Engineer: The target is a DUF3037 domain-containing protein from Pseudomonas: MRYASIYSIVRFAPFAETEEFANVGIVLLAPAIRRMVYRLASERLERVNHFFGCAPVFAKALEMAKNELDAVSAMTTTAQEDQIVNHFRFLTEPKESLISFSSMRSILVDDVDTTLEELFAHYISRGEALPGRRS

The starting minibinder is: SVFDKLDEKIEANAEEMAEKMENPSREEVREYAKKIYEKVKDELPEGVSYEEVIGLAKQYIQSFVSRRGLNELREELNA

A model of the two together, with the target as the first chain:
């Protein structure tokens, strides 16, 4: 059975005025089964550390993002379906912060855990696993 | 460590400022982050930039505001 699901890309943008960011995670919500799952990059992600040069700040931002994601994930397991999307919208709405989220994106999911890993590979691991796409 | 002491001071100031703001605009978050920077600028570890302090301050302010909002949503579920 496929579930109508929503995902957002977690982004790190330490210098807001440059509009530069790195994709550092995925959050995936399946309301019908009351699950929100996420995966965040390691604080040792080479792309972020080389491009921005702010390792202690990146580590701290990931820690705070993890705490917020854990809180919403826990709420999702006990919430009514009509509130689950509202909590996710609250989480992902634009904010003035180091960690931000892409707009919500729809996806049909057979297995939330497998899809999470596929999305993470595509948006976060891609630059490390696919050198220039062909090289 | 010197970074840990800085981080704790930024967090404490951000918590105090977040208590005074119910639903801050993005501009207000930026303004308060600059105020936090002014309070800590004489204690910066070598290699920590203005932008890093501002970014961390903004993240803490937003985290406290968000935590409060999540607690309110959780209380609605339990009412």

Analyst: All structures and outcomes here are computed predictions, not laboratory measurements.

Engineer: How does changing the binder's glutamate 51 to proline and leucine 73 to lysine affect recognition?

Analyst: Predicted recognition suffers. Both sit in binder helix 3. Pro51 still meets target Phe15 and removes a like charge near target Glu17, but Lys73 loses leucine's contacts with target His87 and Phe90. Charge may suit that aromatic patch poorly, though proline could contribute.

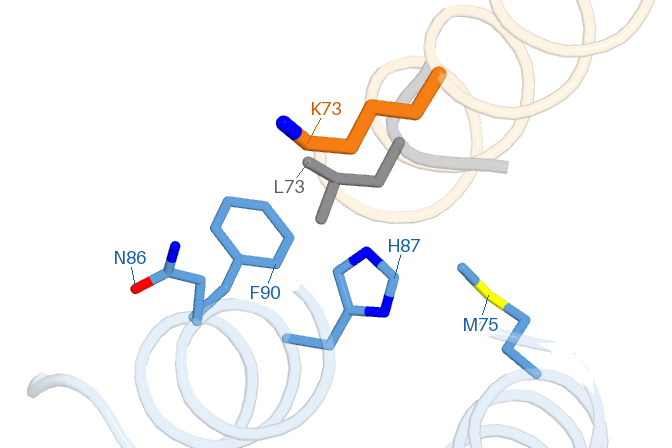
Leucine 73 to lysine, with the old side chain gray, the new orange, and target residues including His87 and Phe90 blue. Here and below, any dashes link polar atoms that lie close in one sampled model; the text follows the consensus of the predictions, so the two can differ.

Engineer: Suppose we swap leucine 70 to alanine and leucine 73 to proline. An upgrade?

Analyst: No, a large predicted downgrade. Leu70 lies against target Val72, Met75 and Phe90, and neither replacement keeps a stable contact. Together they probably strip away hydrophobic packing, and proline may distort the helix.

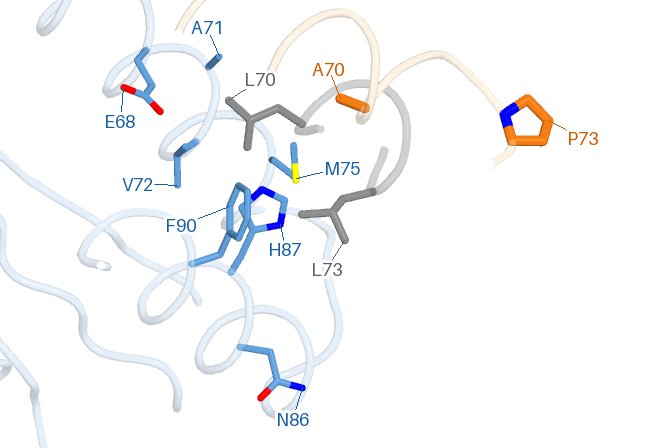
Leucine 70 to alanine and leucine 73 to proline, near target Val72, Met75, His87 and Phe90.

Engineer: Rank arginine 26 to lysine against the reference, our best design so far. Which binds more strongly?

Analyst: Neither; they are predicted to be equivalent. Arg26, in binder helix 2, forms a salt bridge with target Glu96, which lysine only grazes. That bridge alone seems dispensable, perhaps because binder Arg30 and Lys58 also pair with Glu96.

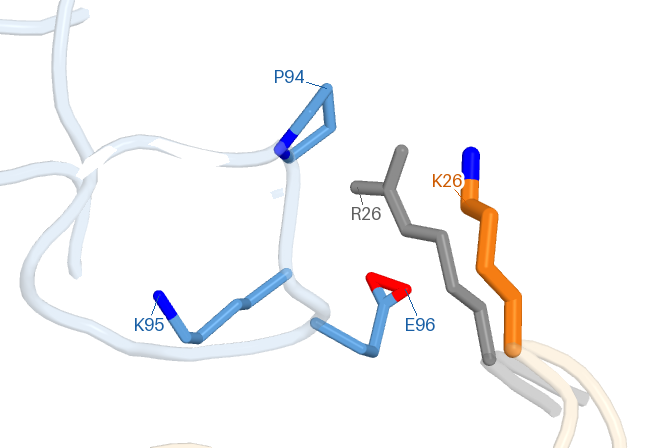
Arginine 26 to lysine, beside target Glu96.

Engineer: Consider valine 29 to threonine with glutamate 52 to arginine. Is binding raised, lowered or preserved?

Analyst: Sharply lowered, in the prediction. Thr29 still touches target Glu96. Arg52 keeps target Cys54 and Val57, adding Phe15 and a hydrogen bond to the Phe52 backbone. These richer contacts don't explain the drop.

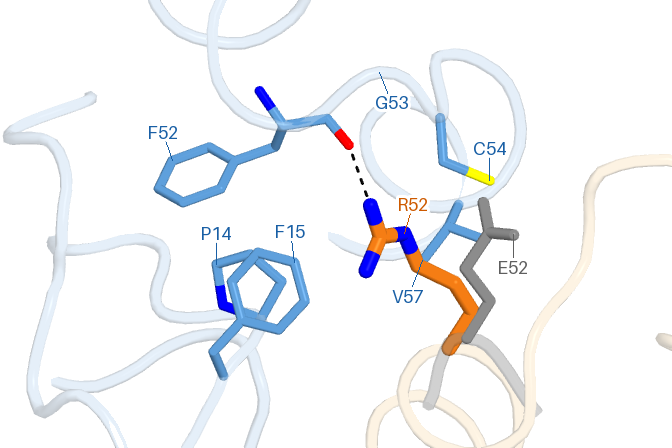
Glutamate 52 to arginine, near target Phe15, Phe52, Cys54 and Val57.

Engineer: What does lysine 58 to valine do for recognition?

Analyst: Modelled recognition suffers. Valine, in helix 3, touches target Glu96 and Ser97 but cannot form lysine's salt bridge. Binder Arg26 and Val29 also let go of Glu96, so the cost may come from loosening that loop's wider contacts.

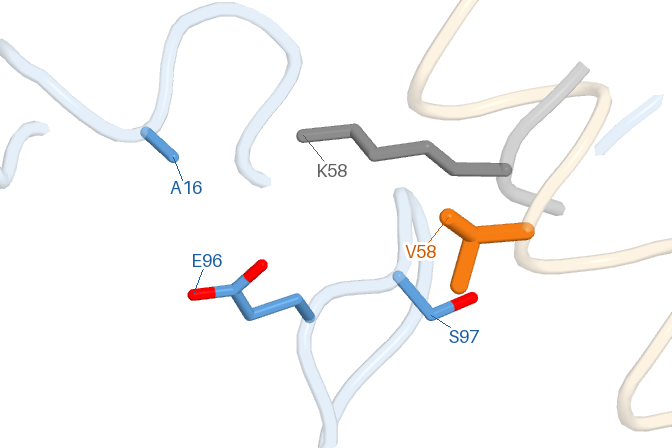
Lysine 58 to valine, beside target Glu96 and Ser97.

Engineer: Would leucine 70 to phenylalanine with arginine 74 to phenylalanine be an upgrade?

Analyst: No, a predicted downgrade. The ring at 70 keeps target Val72 and Phe90 and trades Met75 for His87 and Leu91. Position 74 still meets Met75. The added bulk may fit poorly, but neither substitution is isolated.

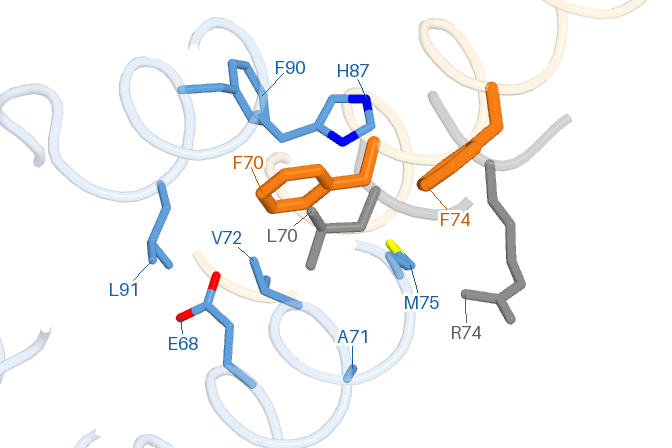
Leucine 70 and arginine 74 to phenylalanine, near target Val72, Met75, His87, Phe90 and Leu91.

Engineer: Which ranks higher, lysine 58 to isoleucine or the reference?

Analyst: The reference is predicted to bind more strongly. Isoleucine touches target Glu96 without a salt bridge, while binder Arg26 loses its bridge and Val29 and Arg30 lose packing there. As with valine, the hold on that loop appears to loosen.

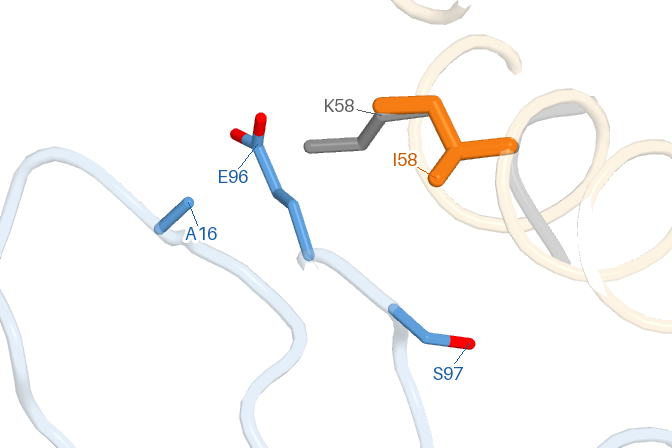
Lysine 58 to isoleucine, beside target Glu96 and Ser97.

Engineer: Consider leucine 56 to valine with leucine 77 to phenylalanine. Where does binding go?

Analyst: Far down, by prediction. Position 56 shifts from target Lys60 to Val57. Position 77 keeps target Gln83 but exchanges Ala79 and His87 for Gln80. Reshaping two distant points on helix 3 may unsettle its fit.

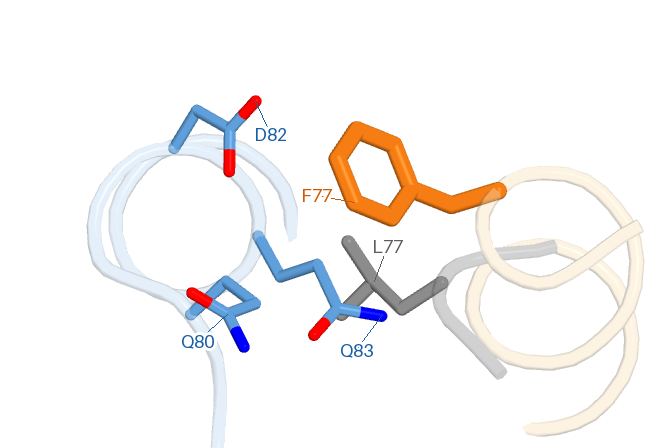
Leucine 77 to phenylalanine, with the old binder laid onto the new pose, near target Gln80 and Gln83.

Engineer: How does leucine 73 to glycine affect recognition?

Analyst: Predicted recognition suffers. Glycine has no side chain to reach target His87 and Phe90, and binder Leu70 loses Phe90 too. This lone substitution suggests that leucine's packing, and perhaps its helix preference, matters here.

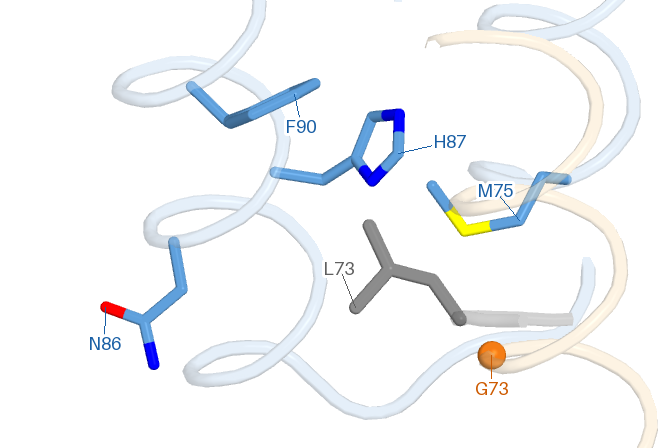
Leucine 73 to glycine, near target His87 and Phe90.

Engineer: Suppose we swap serine 66 to leucine. An upgrade?

Analyst: Yes, a predicted upgrade, and this candidate becomes the reference. Serine, in helix 3, only brushes target Glu68, Phe90 and Lys95. Leucine settles against Glu68, Phe90 and Leu91, probably burying hydrophobic surface that serine is too small to cover.

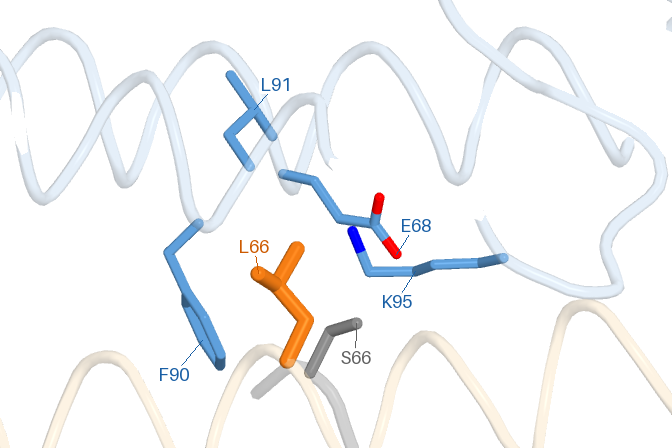
Serine 66 to leucine, among target Glu68, Phe90, Leu91 and Lys95.

Engineer: Rank tyrosine 60 to phenylalanine against this reference.

Analyst: They look equivalent in the prediction, so the reference stays. Either ring rests against target Met64, suggesting that the hydroxyl adds little.

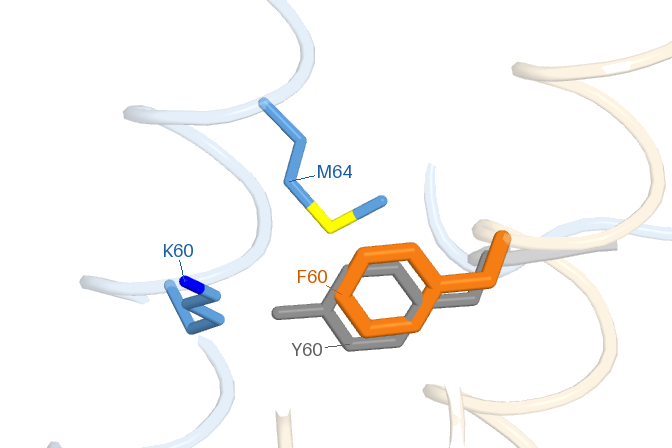
Tyrosine 60 to phenylalanine, beside target Met64.

Engineer: Consider arginine 30 to tyrosine with glutamate 52 to methionine. Does that raise, lower or preserve binding?

Analyst: It lowers predicted binding. Met52 retains target Cys54 and Val57, while Tyr30 gives up arginine's contact and salt bridge with target Glu96. The lost charge pair is a plausible cause, though methionine may contribute.

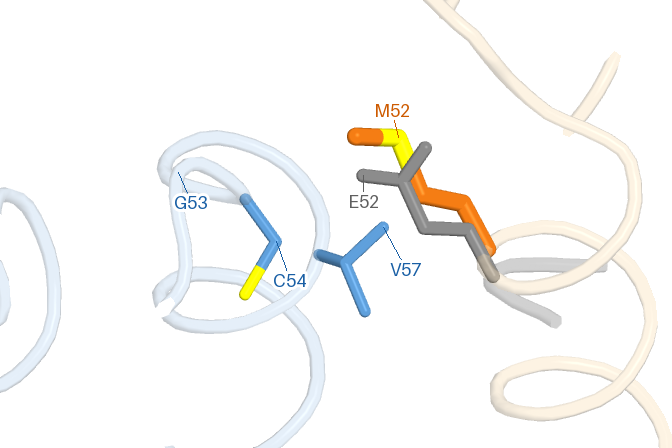
Glutamate 52 to methionine, near target Cys54 and Val57.

Engineer: What is the effect of arginine 67 to leucine on recognition?

Analyst: Predicted recognition is essentially unchanged, and the reference stays. Arginine makes no lasting target contact, and leucine merely skims target Glu68 and Ala71, probably burying too little to matter.

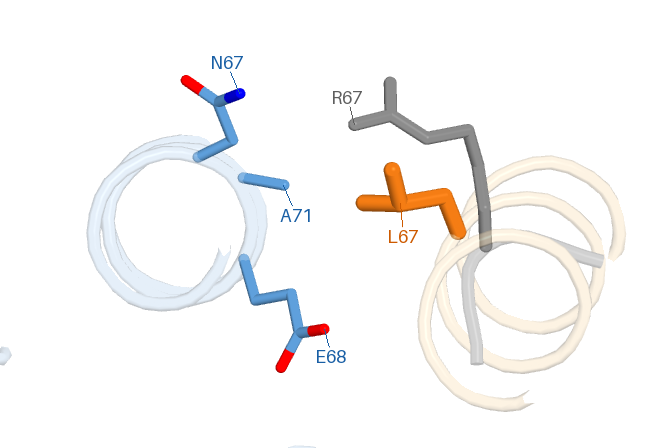
Arginine 67 to leucine, near target Glu68 and Ala71.

Engineer: Would tyrosine 60 to leucine with arginine 74 to glutamine be an upgrade?

Analyst: No, a large predicted downgrade. The positions still touch target Met64 and Met75 respectively, but binder Gln59 loses its hydrogen bond to the target Ile99 backbone, and binder Glu52 leaves target Cys54. The smaller side chains may seat the helix differently; their separate effects are unknown.

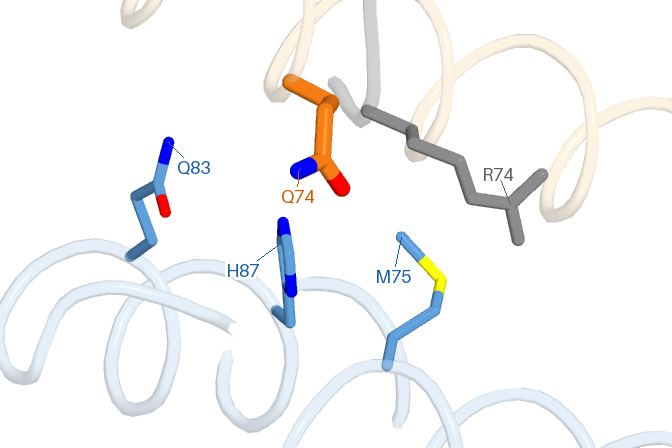
Arginine 74 to glutamine, beside target Met75.

Engineer: Rank glutamate 52 to isoleucine with glutamine 62 to tyrosine against the reference.

Analyst: The candidate is predicted to be stronger and becomes the reference. Ile52 keeps target Val57, a natural hydrophobic partner, but drops Cys54. Tyr62 keeps target Lys95, giving up Ser97 and Glu96, including a backbone hydrogen bond. Binder helix 2 loses packing against Glu96, while binder Gly55 gains a backbone-to-backbone hydrogen bond with target Leu98. Helix 3 may sit better against that loop, but neither substitution earns the credit alone.

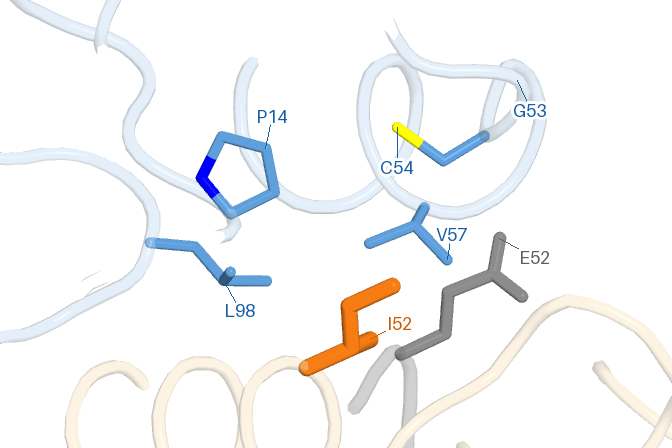
Glutamate 52 to isoleucine, near target Cys54, Val57 and Leu98.

Engineer: Consider lysine 58 to valine on this reference. Raised, lowered or preserved?

Analyst: Predicted binding rises, so it is kept. Valine retains target Glu96 and Ser97 without lysine's salt bridge. Unlike before, binder Arg26 and Arg30 both still bridge to Glu96, and helix 2 has already shed its packing there. That may make lysine expendable, though the contacts don't explain the gain itself.

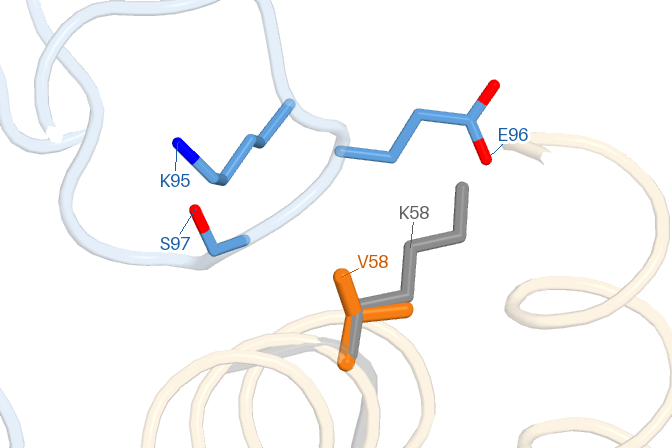
Lysine 58 to valine, near target Lys95, Glu96 and Ser97.

Engineer: Which design is best overall?

Analyst: That last candidate, predicted to bind far better than the start, with a confidently modelled interface. It carries serine 66 to leucine, glutamate 52 to isoleucine, glutamine 62 to tyrosine and lysine 58 to valine: SVFDKLDEKIEANAEEMAEKMENPSREEVREYAKKIYEKVKDELPEGVSYEIVIGLAVQYIYSFVLRRGLNELREELNA

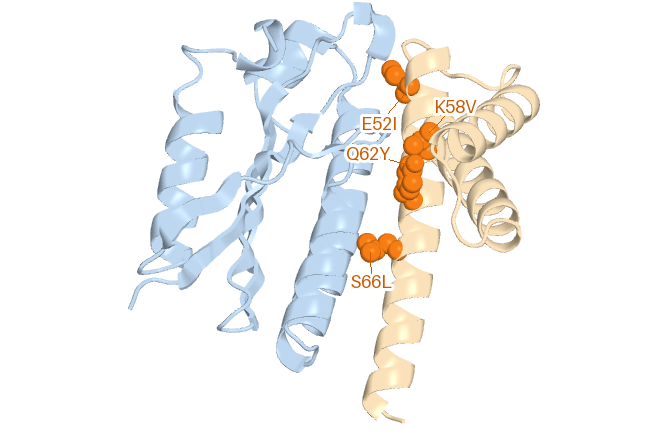
The final complex, target pale blue and binder pale orange, with side chains that differ from the start as orange spheres.

Engineer: What does this target want from a binder?

Analyst: The predictions favor leucines at binder positions 66, 70 and 73, covering the target surface around Val72, Met75, His87 and Phe90. They accept either tyrosine or phenylalanine at 60 against target Met64, and favor Ile52 with Tyr62 as a pair, against target Val57 and Lys95. In the best model, binder Gly55 and Gln59 hydrogen-bond to the backbone of target Leu98 and Ile99, respectively.

They also favor positive charge near target Glu96, supplied by binder Arg26 and Arg30. Valine at 58 helps only in the later background, where both bridges survive. They disfavor glycine at 73 and, in paired substitutions, lysine or proline at 73, alanine at 70, arginine at 52, phenylalanine at 70, 74 or 77, and shrinking 60 and 74 together.